# Mutating a minibinder against a RiboL-PSP-HEPN domain

The target is a RiboL-PSP-HEPN domain-containing protein from Gammaproteobacteria.

Target sequence: MSKAKDNFENAIQDSERILQAYDQLNQIEGREREPEELKRAALIMTLTAWETYVEDIIEERLTADLRTLEGSKVASFITSTLERELRYFHTPNSKNTKGMFERYLHLDVTEAWTWIDGDAEQVKSKLNQWIKKRGEAVHRSVSDKQAAHLVNRQDMNKCLTFFKKLVETTNSALDGV

Starting binder sequence: RRRQKRLLREAMEEIVDALENNKFSSVEEVKKAAELFLRAAKGVYGGEAEEEIEAFERRLARI

Backbone model:
């Protein structure tokens, strides 16, 4: 159906495979701190999959909207403007995501994010927390072997479930237009 | 940046021309194009070209 959604589903499998490897390695007796970096990698890959989905779905839908304007100065302006904005789109938090969808697709997709108690603000807050956690994962020094893990294994299940649902609800909101 | 502002202006004139000379297949298509153009222009150039964009909006309202 949506190419962007299909690509997200494929990308999230990489995160799942990394966590499977983490689980297998943690079954090896005698390892005390192993392998926290795999959880950080899975977190980063999951957020990258979400970021890429946002970029891909906006481009996919805008291309469809512009098909009757192909070759025009208007289409060229809109396309080059999106391309310029995507070059700097690196923090897919609730505010930035809302702005991109409103600007190019005339829809506040964040209003559809209601699966947590019907409250879009809870979903927005959780998204922003995961974005912050990704920043921590990217900048984390591993010089202290005794440092607490950034995320526990169960948090990674919650992360995967959250972003799968986020993409599902965002994609469904766009299908209704 | 200077090329993008030129393209902004050329796109504005293209829309006005389409409305005045019926160059698109329907007025609805031109209105949709204008709305999409304005959202993109305001989002990226709203600070740099605010007066130009507002003047364009007023011009469209008269058509």
């Amino acid at each position: 159906m949506s190419k962007a959604k299909d690509n997200f589903e494929n990308a999230i499998q990489d995160s799942e495979r990394i966590l499977q490897a983490y689980d297998q390695l943690n079954q090896i007796e005698g390892r005390e701190r192993e392998p926290e970096e795999l959880k950080r990698a899975a977190l980063i890959m999951t957020l990258t999959a979400w970021e890429t989905y946002v970029e891909d779905i906006i481009e996919e839908r805008l291309t469809a909207d512009l098909r009757t304007l192909e070759g025009s100065k208007v289409a060229s302006f809109i396309t080059s403007t999106l391309e310029r904005e995507l070059r700097y789109f690196h923090t897919p938090n609730s505010k930035n995501t809302k702005g991109m969808f409103e600007r190019y697709l005339h829809l506040d997709v964040t209003e559809a994010w209601t699966w947590i108690d019907g409250d879009a603000e809870q979903v927005k807050s959780k998204l922003n927390q995961w974005i912050k956690k990704r920043g921590e994962a990217v900048h984390r020094s591993v010089s202290d072997k005794q440092a607490a893990h950034l995320v526990n294994r169960q948090d990674m299940n919650k992360c995967l479930t959250f972003f799968k649902k986020l993409v599902e609800t965002t994609n469904s909101a766009l299908d209704g237009v | 940046r200077r090329r993008q502002k030129r393209l902004l202006r050329e796109a504005m004139e293209e829309i006005v021309d389409a409305l005045e000379n019926n160059k698109f297949s329907s007025v609805e298509e031109v209105k949709k194009a204008a709305e999409l153009f304005l959202r993109a222009a305001k989002g990226v150039y709203g600070g740099e070209a605010e007066e130009e964009i507002e003047a364009f909006e007023r011009r469209l309202a008269r058509i």

Every structure here is a prediction, and every binding outcome is computed rather than measured.

## Glycine 43 to glutamine

Problem: What happens when Gly43, in the binder's second helix, gains a polar side chain?

Solution: The variant underperforms in silico. Gly43 only grazes the target's Arg103, and with glutamine the binder has no reliable placement. Room for a side chain may be limited here, and the starting design remains the parent sequence.

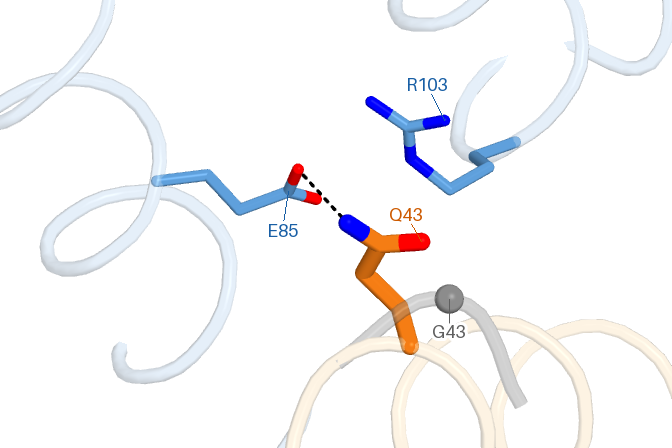
Glycine 43 to glutamine, with the old residue in gray, the new one in orange and the target's Glu85 and Arg103 in blue. Here and below, any dashes link polar atoms that lie close in one sampled model; some don't hold up in repeat predictions, and the text doesn't count them.

## Valine 44 to histidine

Problem: How does histidine compare with valine one position along?

Solution: The modelled interaction gets weaker. Val44 rests against the target's Thr81 and Glu85, whereas the histidine variant's position is uncertain. A larger, polar ring probably fits less neatly, so valine stays.

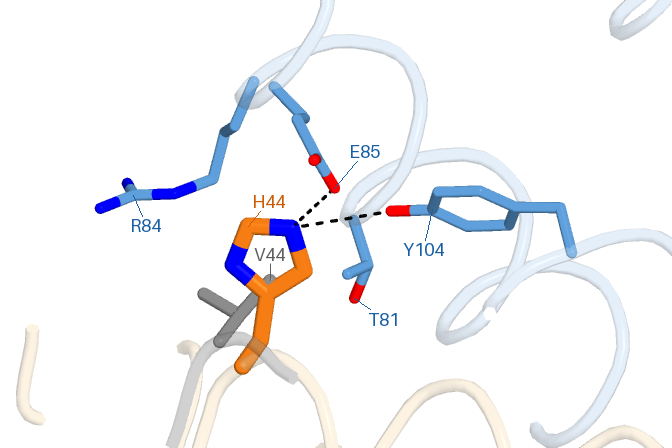
Valine 44 to histidine, beside the target's Thr81, Arg84, Glu85 and Tyr104.

## Alanine 11 to valine

Problem: What do two extra methyl groups do at Ala11, in the binder's first helix?

Solution: They are predicted to destabilize the complex greatly. Ala11 nestles against the target's Lys73 and Val74, and with valine no dependable arrangement emerges. The helices likely approach too closely for a branched side chain.

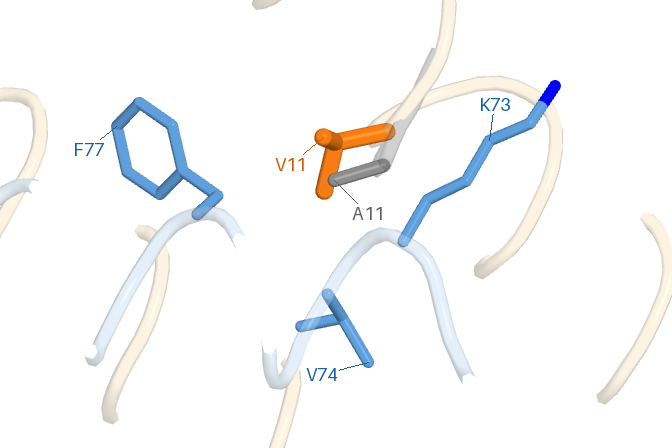
Alanine 11 to valine, with the target's Lys73, Val74 and Phe77.

## Alanine 41 to isoleucine

Problem: How does the second helix respond to a larger hydrophobic residue at position 41?

Solution: This variant underperforms badly in silico. Ala41 lies against the target's Phe77, while isoleucine leaves the binding mode unresolved. The aromatic ring may need the space that alanine leaves open.

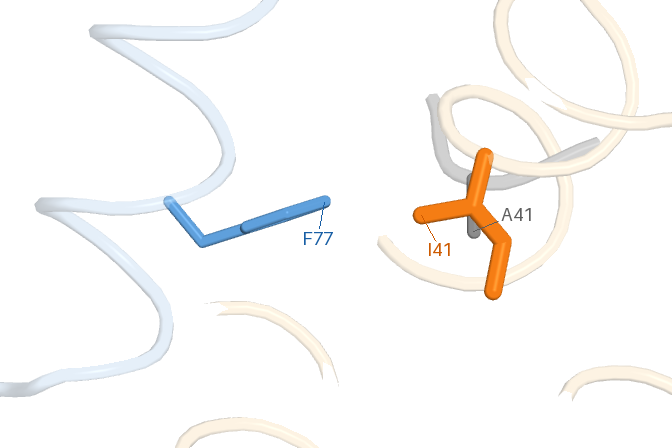
Alanine 41 to isoleucine, next to the target's Phe77.

## Alanine 41 to valine

Problem: What about valine, one carbon smaller than isoleucine?

Solution: The modelled interaction gets much weaker than the parent sequence's. Alanine's contact with the target's Phe77 again gives way to an uncertain placement. Both replacements branch near the backbone, which could crowd the ring and strain the helix.

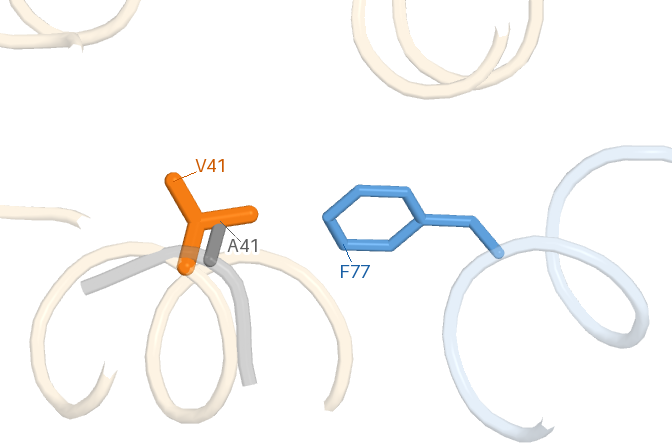
Alanine 41 to valine, next to the target's Phe77.

## Leucine 8 to valine

Problem: What follows from shortening Leu8 in the binder's first helix?

Solution: The mutation is predicted to destabilize the complex severely. Leu8 reaches the target's Phe77, but the valine variant cannot be placed with confidence. Leucine's length probably matters, and the parent sequence is still unchanged.

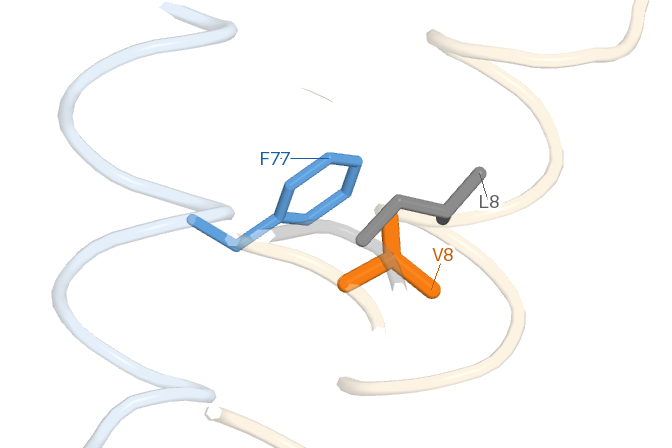
Leucine 8 to valine, overlaid on the parent sequence's pose, with the target's Phe77.

## Serine 25 to tyrosine

Problem: What does an aromatic ring do in the loop between the binder's helices?

Solution: The variant far outperforms the parent sequence in silico. Neither serine nor tyrosine holds a steady contact with the target. Elsewhere, binder Tyr45 gains packing against target Thr81, and binder Ala33 loses target Leu69. These shifts do not clearly explain so large a gain. Tyr25 joins the parent sequence.

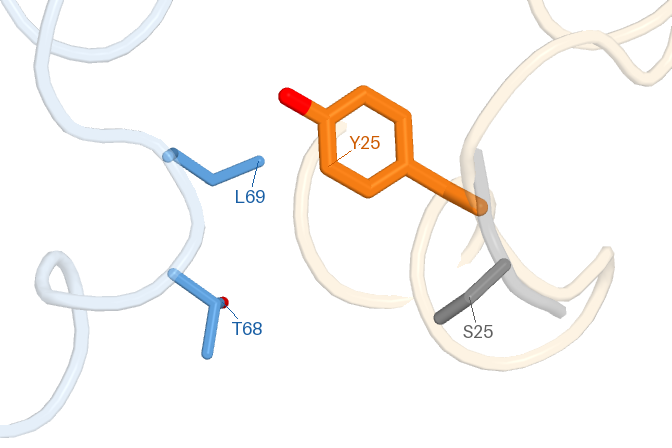
Serine 25 to tyrosine, with the target's Thr68 and Leu69.

## Glycine 43 to tyrosine

Problem: How does the new parent sequence take to tyrosine at position 43?

Solution: The modelled interaction gets much weaker. Where glycine only brushes target Arg103, tyrosine presses against both Arg103 and Glu85, and binder Ala40 picks up target Thr81. However, the binder's Leu36, Val44 and Tyr45 lose the target's Leu62, Glu85 and Thr81, respectively. Added bulk seems to disturb the neighboring packing, which would also fit the glutamine result.

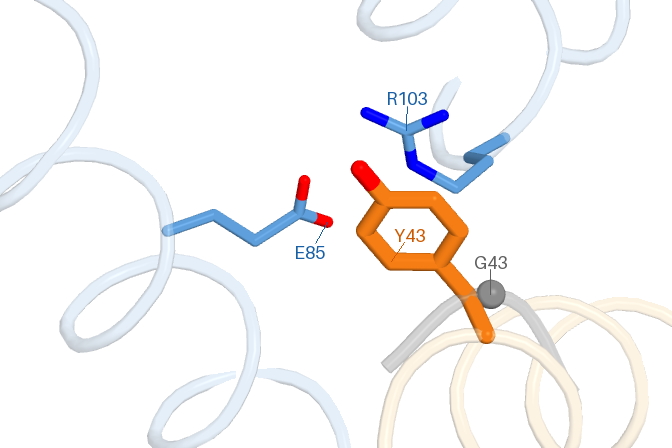
Glycine 43 to tyrosine, with the target's Glu85 and Arg103.

## Glutamine 4 to arginine

Problem: What is the effect of another positive charge early in the first helix?

Solution: Arginine is predicted to destabilize the complex substantially. Gln4 hydrogen bonds to target Ser80, whereas Arg4 lies against target Arg84, where the like charges probably repel. Binder Ala40 gains a contact, but Leu36 and Arg39 lose some of theirs. Glutamine stays.

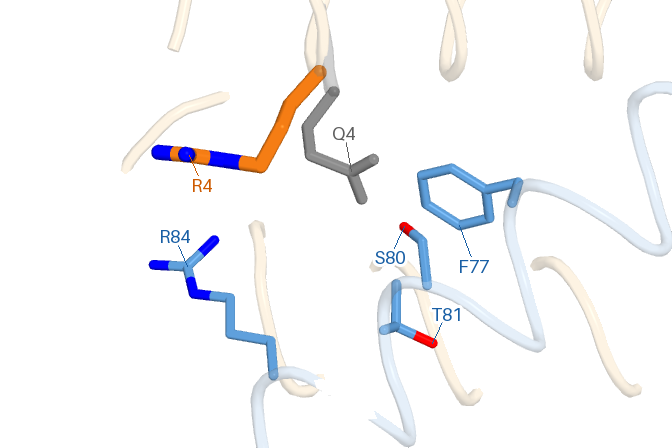
Glutamine 4 to arginine, with the target's Phe77, Ser80, Thr81 and Arg84.

## Alanine 41 to valine, with Tyr25 present

Problem: How does valine at position 41 fare now that the loop carries tyrosine?

Solution: It underperforms in silico by a wide margin. Ala41 still meets the target's Phe77 in the parent sequence, and valine again yields no trustworthy pose. The loop mutation apparently does not relax the need for a small residue.

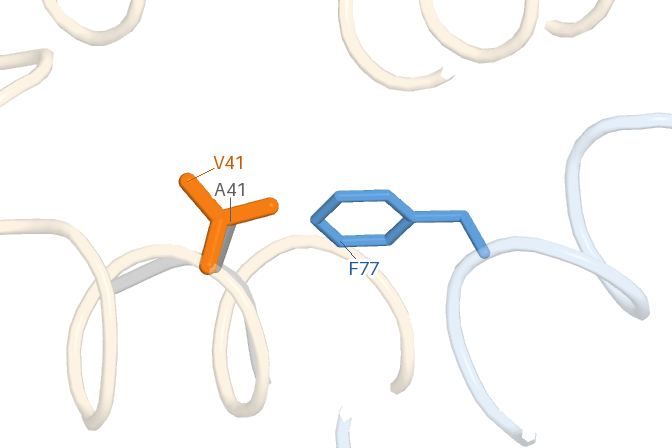
Alanine 41 to valine in the Tyr25 binder, beside the target's Phe77.

## Arginine 62 to glutamate

Problem: What comes of reversing a charge near the end of the second helix?

Solution: The modelled interaction weakens sharply, so arginine is retained. Neither residue touches the target consistently, though binder Tyr45 loses target Thr81. The contacts leave the size of this effect unexplained.

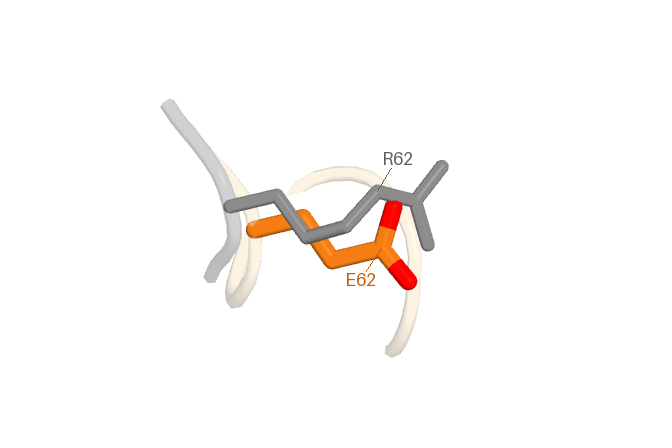
Arginine 62 to glutamate, with no target residue near enough to draw.

## Arginine 39 to histidine

Problem: How does a compact ring compare with the second helix's long Arg39?

Solution: Histidine underperforms heavily in silico. Arg39 hydrogen bonds to the backbone of target Glu102 and Arg103 and to His106, while lying along the latter two. His39 keeps only the packing against His106. Despite some new contacts elsewhere, binder Leu36 loses target Leu62 and Ile78. Histidine likely lacks the reach for arginine's bonds.

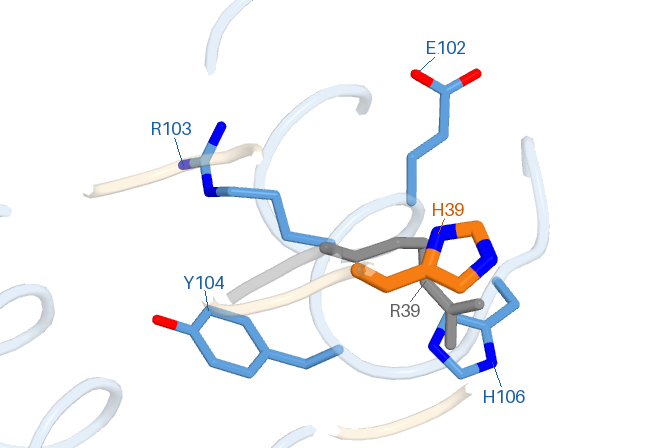
Arginine 39 to histidine, with the target's Glu102, Arg103, Tyr104 and His106.

## Arginine 39 to serine

Problem: And what does small, polar serine do at the same position?

Solution: It is predicted to destabilize the complex, though less than histidine. Ser39 keeps a hydrogen bond to the backbone of target Arg103, which may soften the loss. Arginine's other contacts vanish, and binder Leu36 trades target Leu62, Ile78 and Tyr104 for His106. Arg39 stays.

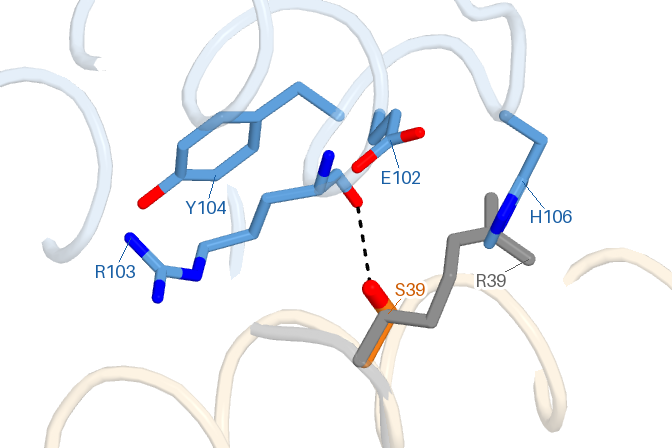
Arginine 39 to serine, with the target's Glu102, Arg103, Tyr104 and His106.

## Isoleucine 15 to valine

Problem: What happens when Ile15 in the binder's first helix is trimmed by one carbon?

Solution: The modelled interaction becomes far weaker. Isoleucine sits against the target's Val74, which valine scarcely reaches. Binder Glu14 also loses its packing there, and binder Tyr45 loses target Thr81. The extra carbon appears to complete a hydrophobic patch, and isoleucine is kept.

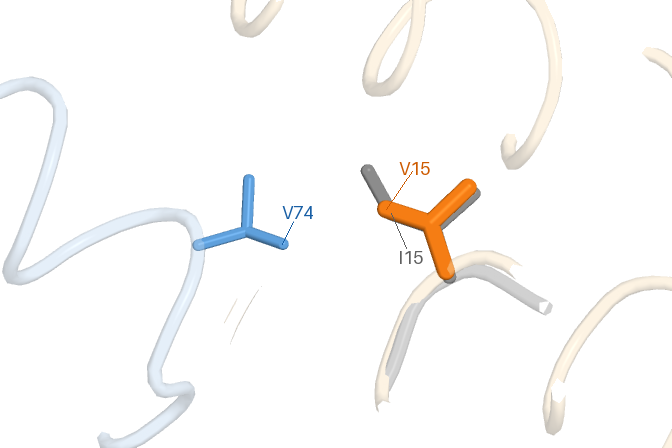
Isoleucine 15 to valine, facing the target's Val74.

## Alanine 18 to methionine

Problem: What does a long, flexible side chain do one turn further along that helix?

Solution: Methionine is predicted to stabilize the complex. Ala18 has no lasting target contact, while Met18 lightly touches the target's Leu69 and Ser72. It may extend the hydrophobic surface, although such faint contacts make that explanation tentative. Met18 joins Tyr25 in the parent sequence.

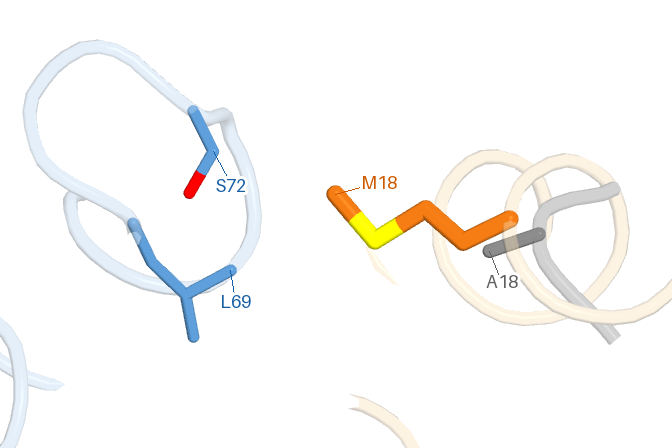
Alanine 18 to methionine, with the target's Leu69 and Ser72.

## Leucine 8 to alanine

Problem: How does small, helix-friendly alanine compare with the binder's Leu8?

Solution: This variant greatly underperforms the parent sequence in silico. Ala8 still contacts the target's Phe77, but neighboring binder Leu7 loses target Lys73, Ser76 and Phe77. Together with the valine result, this suggests that leucine's bulk helps seat the first helix, and Leu8 stays.

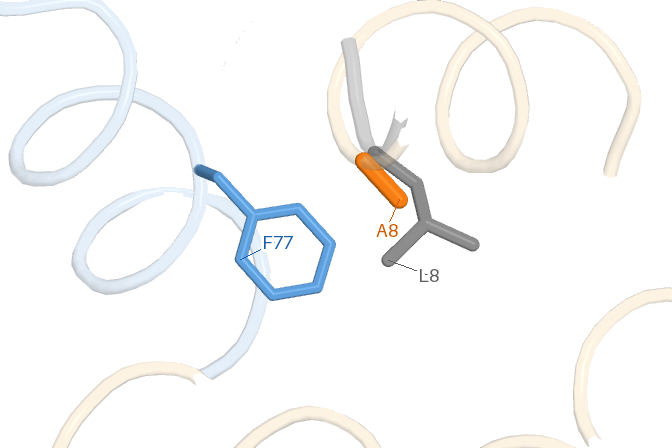
Leucine 8 to alanine, beside the target's Phe77.

## Serine 25 to tyrosine plus alanine 18 to methionine

The best design carries these two mutations and far outperforms the starting binder in silico. Its interface is predicted with confidence, and in this model binder Tyr25 does rest against target Leu69.

Final binder sequence: RRRQKRLLREAMEEIVDMLENNKFYSVEEVKKAAELFLRAAKGVYGGEAEEEIEAFERRLARI

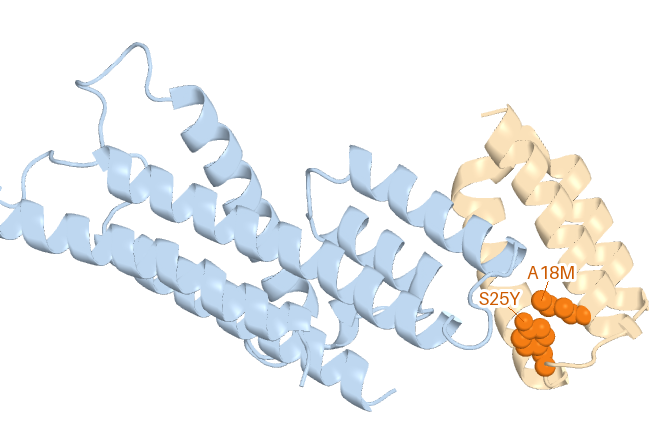
The whole final complex, with the target in pale blue, the binder in pale orange and its Met18 and Tyr25 side chains as orange spheres.

## What this target wants from a binder

The predictions favor closely fitted hydrophobic packing around the target's Phe77 and Val74. The binder's Leu7, Leu8, Phe37, Ala41 and Tyr45 surround the former, while Ala11 and Ile15 meet the latter. Positions 11 and 41 do best as alanine, and positions 8 and 15 with their full-length side chains. Binder Leu36 and Val44 extend the packing, and Met18 and Tyr25 are favored near target Leu69.

Around that core, the favored design keeps its polar contacts. The binder's Gln4 bonds to target Ser80 and Thr81, its Glu10 forms a salt bridge with target Lys73, and its Glu14 and long Arg39 bond to the target's backbone.

The models argue against branching at binder positions 11 and 41, bulk at 43, histidine at 44 and shorter residues at 8, 15 and 39. They also disfavor a positive charge beside target Arg84 and, for unclear reasons, glutamate at binder position 62.